# Side-chain preferences of a minibinder against a DUF6438 protein

The binder covers a surface of loops and strands on a DUF6438 domain-containing protein from Sphingomonadaceae. One target loop presents a hydrophobic run of proline, cysteine and phenylalanine, while neighbouring loops and strands mix nonpolar, polar and charged side chains.

Target sequence: MKKRLSILIPLAALAGCAHNEAQPGEGSTAGPEAIRYETSPCFGMCPVYTVTVRRDGSGTFTGMRNTQVKGDRTFTVTPAQYAAFAARLAPYRPEGEKLYQPGSPLCENAATDMPGVDVKWTGPKGTDHLNVYYGCDRRKNGAMIDALGNAVDSLPIESLIGERP

Starting 77-residue minibinder: MSYYMIVDINGEEEREEFRSMEEIREYFKELREFAKEEKEDVSGTIYDDGEDWIMEFNINYKYPNAYQLKASPREER

This is the structural model for those sequences.
């Protein structure tokens, strides 16, 4: 019988930390720090992709629309590349969540037909989340929008994204 | 070879077909104007027949020009 093992999650199944194979990775879980950067579409040729980089140097790219590569690709980043990417995003990293979204106080006037970005920082202490629709108050937010859009230039994924129009 | 949209207004779905993303952009302008005039939210999904992705939208009638599109993988059978 699994008397003592049930305390530890019998079953290999429930216990044993070995059940991480199907774990969705929802932040606050023990693991290396990671940054997930996701673009949103526009009605034009905006590249739509998700990229995740981890402090351990692993990276994943998923291209969906208007990218050179469609589907999933893995890549690696150096410590310097990770640090540069993180540093470019750091001025805009909130404590918790900050949403520059249509209809919110951080988006008083919105231009139409713009893309945006969603950034999630995950680590041992949880998740910080930034979402920016690039149409929100563009004169006021121009520096942030430019910095967020250029942040991926620090990563070795130009050939995956492809040339922008 | 083309696109279509499933538009939801008050729980009623309608299908519209398009030849290009430019036609969708023009129709989307009409949806925003409809939402504003009728004071009704409009939601929907845009499908590209040649791609395995969808694009979702929600138009808030109080802020019809302030929308954000979201792309996701198309569900498989």
């Amino acid at each position: 019988m699994k008397k003592r093992l049930s305390i530890l999650i019998p079953l290999a199944a429930l216990a044993g930390c070995a059940h991480n194979e199907a774990q969705p990775g929802e932040g606050s879980t023990a693991g290396p720090e990671a940054i997930r950067y996701e673009t949103s579409p526009c009605f034009g040729m905006c590249p739509v992709y998700t990229v995740t980089v981890r402090r351990d140097g692993s990276g994943t790219f998923t291209g969906m629309r208007n990218t050179q590569v469609k589907g999933d690709r893995t890549f690696t980043v150096t410590p310097a590349q990770y640090a540069a990417f993180a540093a470019r995003l750091a001025p805009y990293r909130p404590e918790g969540e900050k949403l520059y979204q249509p209809g919110s106080p951080l988006c008083e006037n919105a231009a139409t037909d713009m893309p945006g970005v969603d950034v999630k920082w995950t680590g041992p202490k949880g998740t910080d989340h930034l979402n920016v629709y690039y149409g929100c108050d563009r004169r006021k937010n121009g520096a942030m929008i430019d910095a967020l859009g250029n942040a991926v230039d620090s990563l070795p994924i130009e050939s995956l994204i492809g040339e922008r129009p | 070879m083309s696109y279509y949209m499933i538009v939801d207004i008050n729980g009623e779905e309608e299908r519209e077909e398009f030849r290009s993303m430019e036609e969708i952009r023009e129709y989307f302008k009409e949806l925003r104007e409809f939402a504003k005039e009728e004071k009704e939210d409009v939601s929907g999904t845009i499908y590209d027949d040649g791609e395995d992705w969808i694009m979702e939208f929600n138009i808030n009638y109080k802020y019809p020009n302030a929308y954000q599109l979201k792309a996701s993988p198309r569900e498989e059978r």

All structures and binding outcomes here are computed predictions, not laboratory measurements.

In the starting model, the binder's first helix lies against target Phe43. A binder loop spanning Tyr63 to Leu69 runs from target Gly103 to Pro41, and the binder's strands meet target Met64 and Arg65. Each mutant carries script-chosen edits to the parent sequence, meaning the best binder up to that point, and is compared with it.

## The binder loop and the flanking strands

The first mutant combines F28I, Y63V and A66K. Binder Phe28, in the first helix, rests on target Phe43, while loop residues Tyr63 and Ala66 meet target Gly103 and Pro102, respectively. In the prediction, these edits seem unfavorable to binding, and they are dropped. The mutant has no reliable placement on the target. Losing two aromatic rings may reduce packing, but the effects of the three edits cannot be separated.

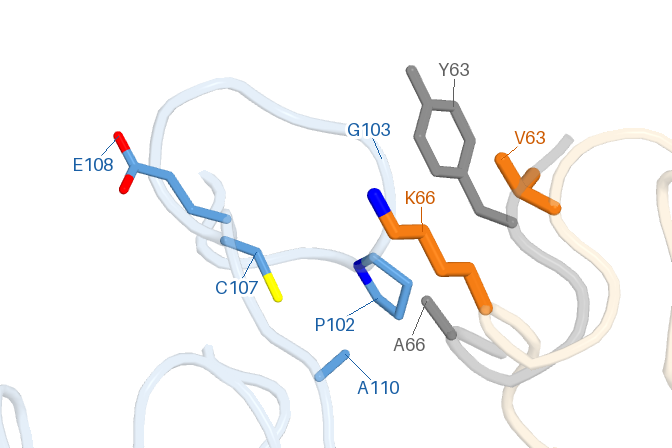
Binder edits A66K and Y63V near target Pro102, Gly103 and Ala110, with old side chains gray, new ones orange and target residues blue. Only one of the repeated predictions is pictured each time, with dashes for its possible hydrogen bonds; a bond that most other predictions lack is treated as absent in the text.

Y3H, A66V and L69Y come next. Binder Tyr3, on the first strand, grazes target Arg65, Ala66 touches target Pro102, and loop residue Leu69 lies across target Pro41, Cys42 and Phe43. The predicted outcome is a greatly destabilized complex, so the parent sequence stands. No dependable arrangement emerges. Tyrosine may be too large for the leucine's site, although the other edits could contribute.

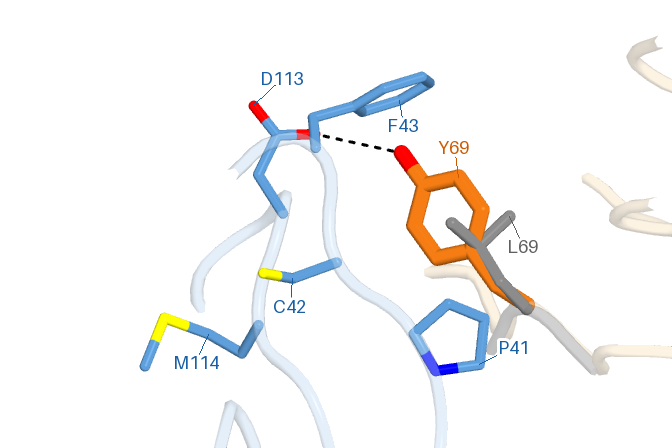
Binder edit L69Y beside target Pro41, Cys42 and Phe43.

F34Y alters a helix residue with no persistent target contact, and P73I replaces a fifth-strand proline that touches target Met64. As a result of the pair, predicted affinity increases, and both enter the parent sequence. Ile73 still meets target Met64, and Tyr34 remains outside the interface. Binder Met21 gains contact with target Arg65, while binder Met55 loses target Phe43. Isoleucine plausibly suits a strand better than proline does, but neither edit is tested alone.

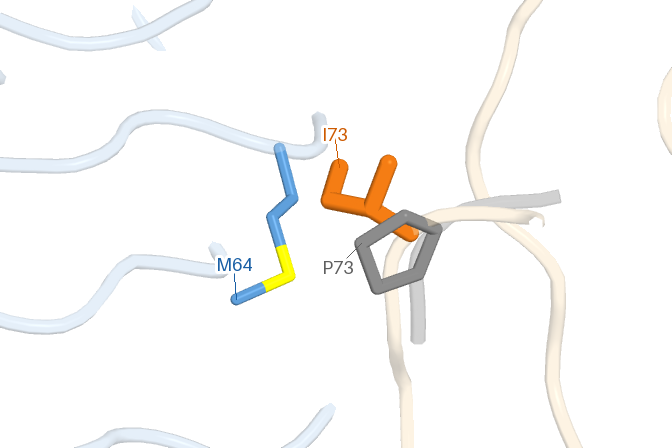
Binder edit P73I beside target Met64.

S72Y changes the adjacent strand residue, a serine that only brushes target Met64. What follows for modelled binding is impairment, and the edit is not kept. Tyr72 finds no lasting partner. Elsewhere, binder Tyr3 and Asp48 gain a hydrogen bond and a salt bridge, respectively, with target Arg65, and binder Ala66 reaches target Ala110. These contacts do not explain the decline.

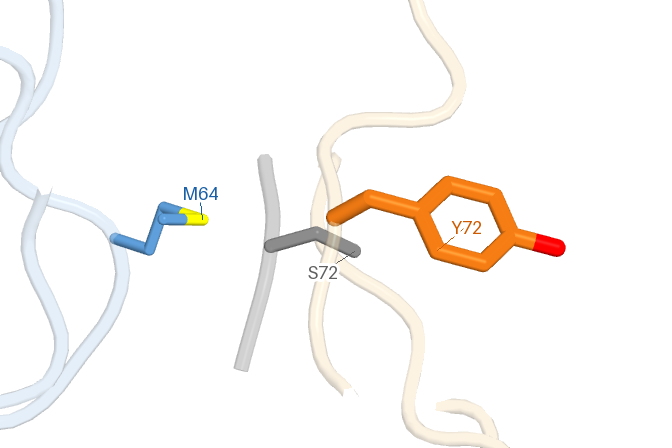
Binder edit S72Y beside target Met64.

M55E replaces a fourth-strand methionine that lies against target Pro41. Placed in the parent sequence, it seems highly unfavorable to predicted binding and is discarded. The model cannot position this mutant with confidence. A carboxylate would probably have to shed water beside the hydrophobic target loop, with no positive charge there to compensate.

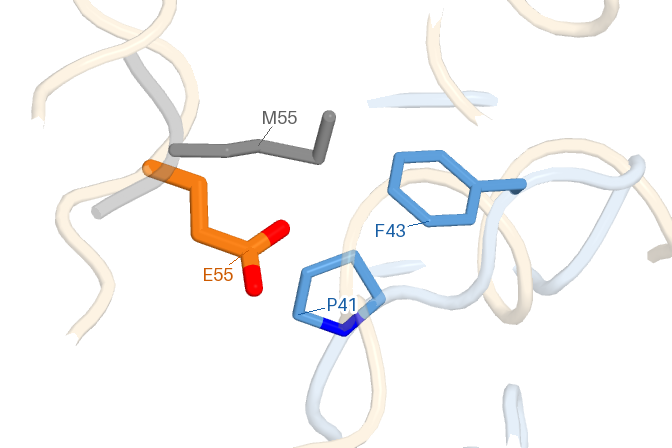
Binder edit M55E, overlaid on the parent's pose, with target Pro41 and Phe43.

## Around target Phe43 and the neighbouring loops

I46M, Y63R and A66I are made together. Binder Ile46, on the third strand, lightly touches target Phe43, and Tyr63 and Ala66 sit against target Gly103 and Pro102. The computed outcome is strong destabilization of the complex, and none is retained. The new contacts are uncertain. Every mutant so far that enlarges Ala66 fares worse, which suggests limited room, though other edits always accompany that change.

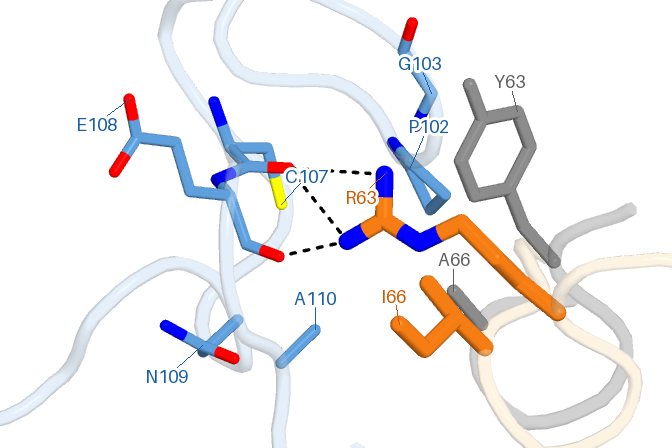
Binder edits A66I and Y63R near target Pro102, Gly103 and Cys107 to Ala110.

Y67K removes a loop tyrosine that spans target Phe43 and Asp113, while A71N replaces a fifth-strand alanine on target Pro41. As a result, expected affinity decreases sharply, and the parent sequence is unchanged. No well-defined complex is obtained. Both edits bring more polar groups to the hydrophobic target loop, so either could be responsible.

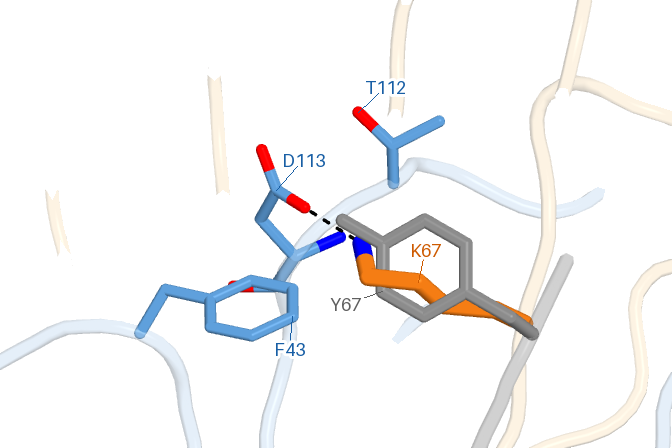
Binder edit Y67K with target Phe43, Thr112 and Asp113.

The binder is next changed by R32Q, I46Y and Y63H. Its helix residue Arg32 and strand residue Ile46 make marginal contact with target Thr112 and Phe43, respectively, and Tyr63 covers target Gly103. What follows for predicted binding is severe impairment, and the edits are set aside. The binding geometry is unresolved. Crowding at position 46 and loss of the Tyr63 packing are both possible causes.

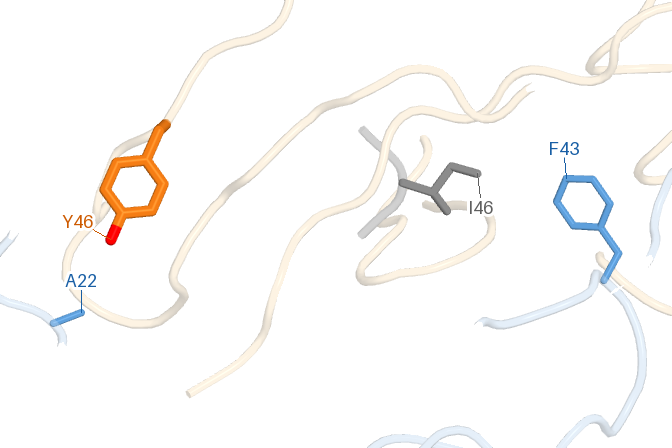
Binder edit I46Y, overlaid on the parent's pose, with target Ala22 and Phe43.

R32A on its own shortens the arginine that skims target Thr112. It seems inconsequential for computed binding, and the parent sequence keeps Arg32. Ala32 makes no stable contact, and the binder shifts. Its Tyr3 and Asp48 gain polar contacts with target Arg65, its Arg25 takes over from Tyr67 in packing against target Asp113, and its Leu69 loses target Cys42. Arg32 apparently contributes little in this background.

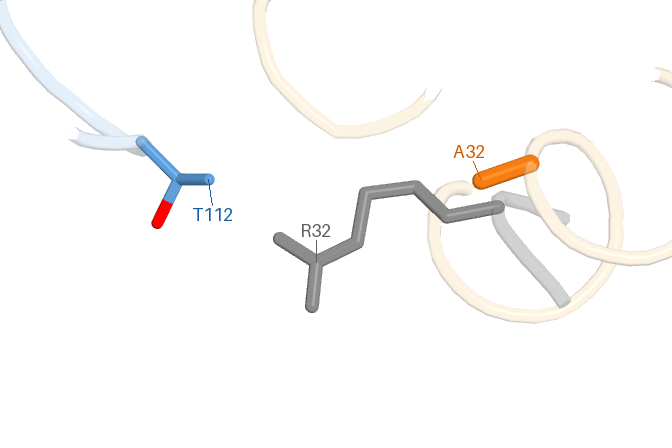
Binder edit R32A beside target Thr112.

L69I exchanges the leucine covering target Pro41, Cys42 and Phe43 for its isomer. The modelled outcome is a less stable complex, so leucine stays. Ile69 retains target Pro41 and Phe43 but loses Cys42, and the binder moves, bringing its Ala66 against target Ala110. Since the isomers are similarly hydrophobic, shape probably matters here: isoleucine branches closer to the backbone.

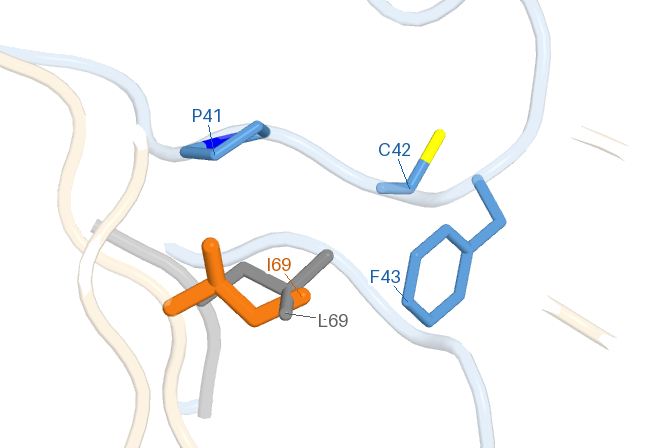
Binder edit L69I with target Pro41, Cys42 and Phe43.

M21F, R25K and L69N all affect binder residues that touch target Phe43. In the helix, Met21 also meets target Arg65 and Arg25 forms a salt bridge with target Asp113, while Leu69 also covers target Pro41 and Cys42. As a result of these edits, predicted affinity falls steeply, and they are dropped. The model settles on no trustworthy pose. Given the sensitivity of position 69, polar asparagine is a plausible cause, though it is not isolated.

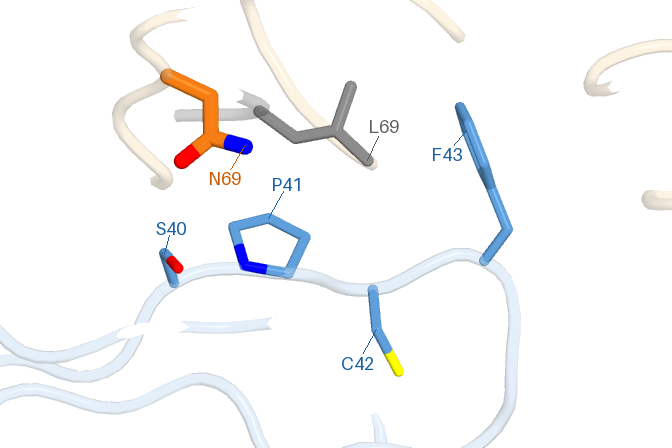
Binder edit L69N with target Ser40, Pro41, Cys42 and Phe43.

M55N and Q68Y change the methionine on target Pro41 and a loop glutamine lying against target Gln101, Pro102 and Tyr133. A large impairment of computed binding follows, and neither is carried forward. Contacts cannot be assigned reliably. Asparagine, like glutamate before it, may remove useful nonpolar surface at position 55, and a rigid ring may fit poorly at position 68.

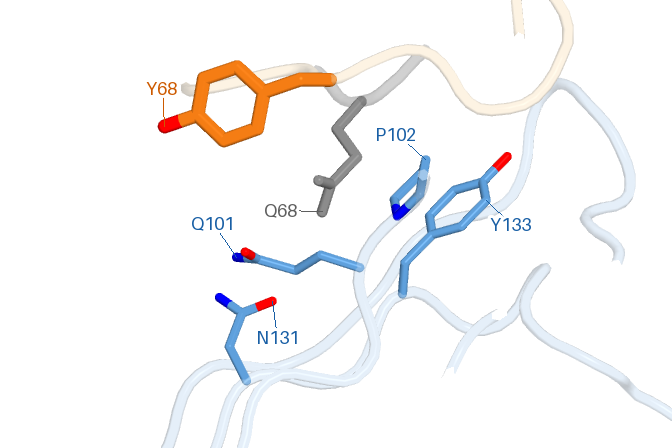
Binder edit Q68Y, overlaid on the parent's pose, with target Gln101, Pro102, Asn131 and Tyr133.

## The binder's fifth strand, loop and first helix

Another mutant combines I24A, A71M and S72Y. Binder Ile24 presses on target Phe43 from the helix, Ala71 touches target Pro41, and Ser72 brushes target Met64. Placed in the parent sequence, the set seems favorable to predicted binding, and all three are adopted. Met71 reaches target Pro41, Val48, Met64 and Arg65. Ala24 scarcely meets target Phe43, Tyr72 has no consistent partner, and binder Trp53 loses target Met64. The wider reach of methionine is an attractive explanation, since S72Y alone is unfavorable, but I24A or the combination may also matter.

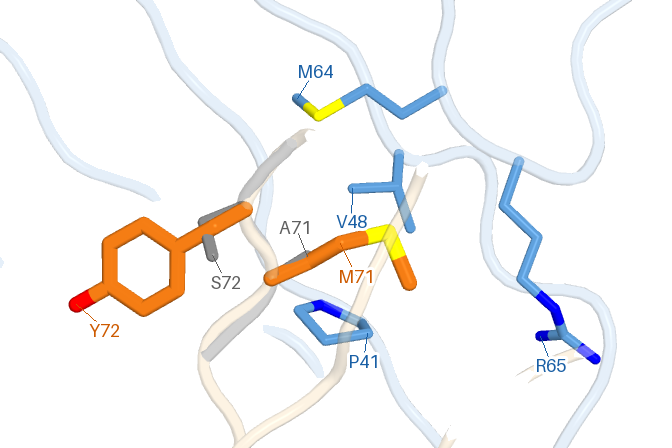
Binder edits A71M and S72Y, with the earlier binder overlaid on the new pose, near target Pro41, Val48, Met64 and Arg65.

E37P replaces a first-helix glutamate that has no regular contact with the target. The predicted outcome is marked destabilization of the complex, and Glu37 is kept. The mutant cannot be placed with any certainty. Proline lacks the backbone hydrogen-bond donor that a helix uses, so the effect probably acts through the binder's fold.

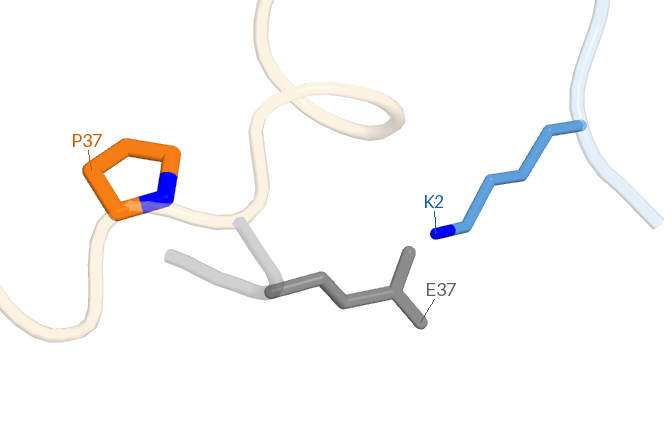
Binder edit E37P, overlaid on the parent's pose, with target Lys2.

Q68K changes the loop glutamine, which now lies against target Pro102 and Tyr133 and hydrogen-bonds to target Asn131. As a result, modelled affinity decreases greatly, and the edit is rejected. No clear bound arrangement is found. The neutral amide of glutamine both donates and accepts hydrogen bonds, whereas lysine is longer, charged and only a donor. A need for the amide's size and chemistry would also fit the mutant containing Q68Y.

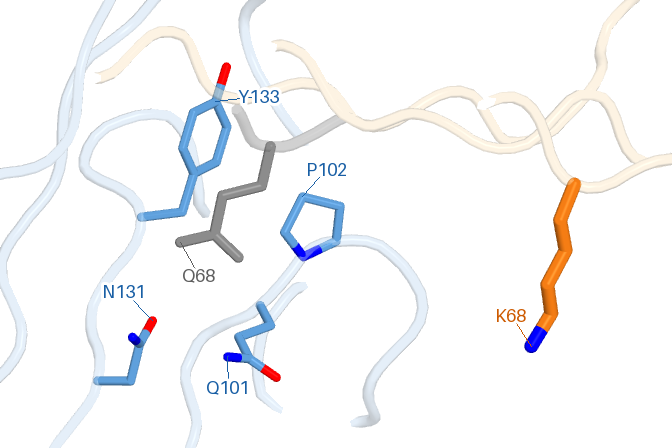
Binder edit Q68K, overlaid on the parent's pose, with target Gln101, Pro102, Asn131 and Tyr133.

The binder is changed by R25F at a helix arginine that, in the current parent sequence, touches target Phe43 without its earlier salt bridge. What follows for predicted binding is enhancement, and the edit is carried forward. Phe25 keeps the contact with target Phe43, and binder Met55 regains it. Target Asp113 acquires a salt bridge with binder Arg32 and a backbone-to-backbone hydrogen bond with binder Asn65. An aromatic ring likely encloses target Phe43 better and may let nearby groups settle.

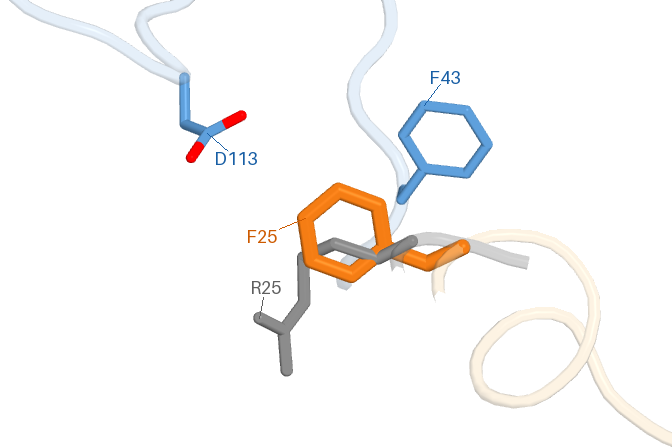
Binder edit R25F with target Phe43 and Asp113.

M71R replaces the strand methionine that spans target Pro41, Val48, Met64 and Arg65. In the model, it seems strongly unfavorable to binding, and the parent sequence stands. Its contacts remain undetermined. Arginine would presumably bring positive charge into a largely nonpolar site, next to the like charge of target Arg65.

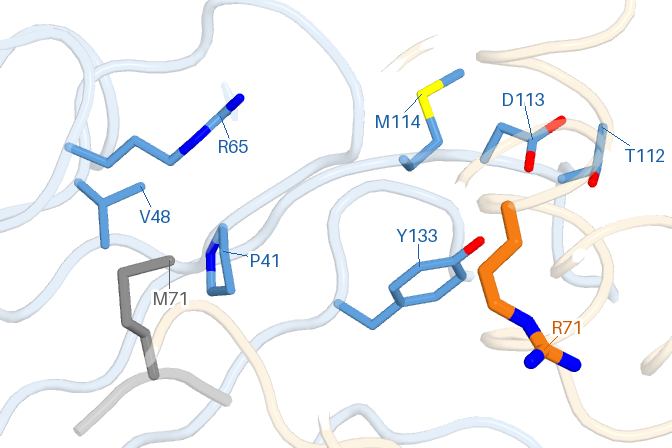
Binder edit M71R, overlaid on the parent's pose, with target residues including Pro41, Val48 and Arg65.

M71F puts a ring in place of the same methionine, among the same target residues. The computed outcome is a much less stable complex, so methionine remains. Again no reliable pose emerges. Hydrophobicity alone appears insufficient, and a flexible chain may fit where a broad, rigid ring cannot.

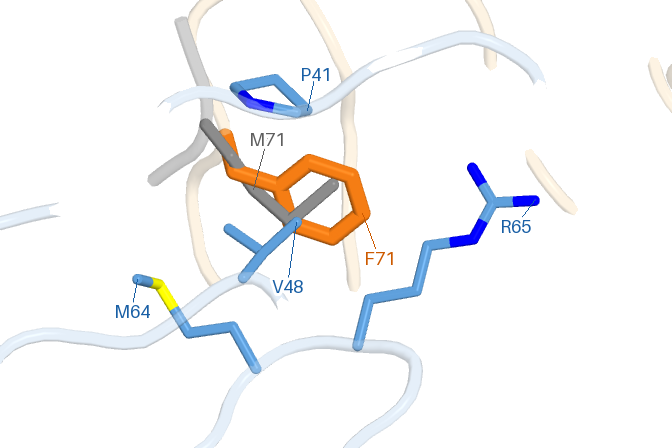
Binder edit M71F with target Pro41, Val48, Met64 and Arg65.

## The interface as a whole

The best design carries I24A, R25F, F34Y, A71M, S72Y and P73I. It is predicted to bind far better than the starting design, and its interface is modelled with confidence.

Final sequence: MSYYMIVDINGEEEREEFRSMEEAFEYFKELREYAKEEKEDVSGTIYDDGEDWIMEFNINYKYPNAYQLKMYIREER

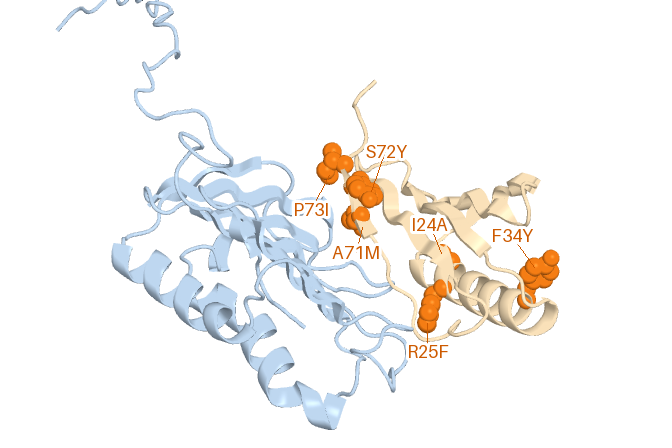
The final complex, with the target pale blue, the binder pale orange and side chains that differ from the start as orange spheres.

The predictions favor a closely fitted nonpolar enclosure around target Pro41, Cys42 and Phe43, built from binder Met21, Phe25, Phe28, Ile46, Met55, Tyr67 and Leu69. Single edits support phenylalanine over arginine at position 25, methionine over glutamate at 55, and leucine over isoleucine at 69. Along the fifth strand, they favor flexible methionine over arginine or phenylalanine at 71, with binder Ile73 lying alongside on target Met64.

Polar contacts border this core. Binder Gln68, preferred to lysine, hydrogen-bonds to target Asn131, and binder Arg32, Asn65 and Tyr67 engage target Asp113. Keeping binder Tyr63, Ala66 and Tyr67 is also consistent with the predictions, although that evidence comes only from combined edits. The models argue against adding charge at positions 55 and 71, altering side-chain shape at the closely fitted sites, and placing proline in the first helix, even away from the interface.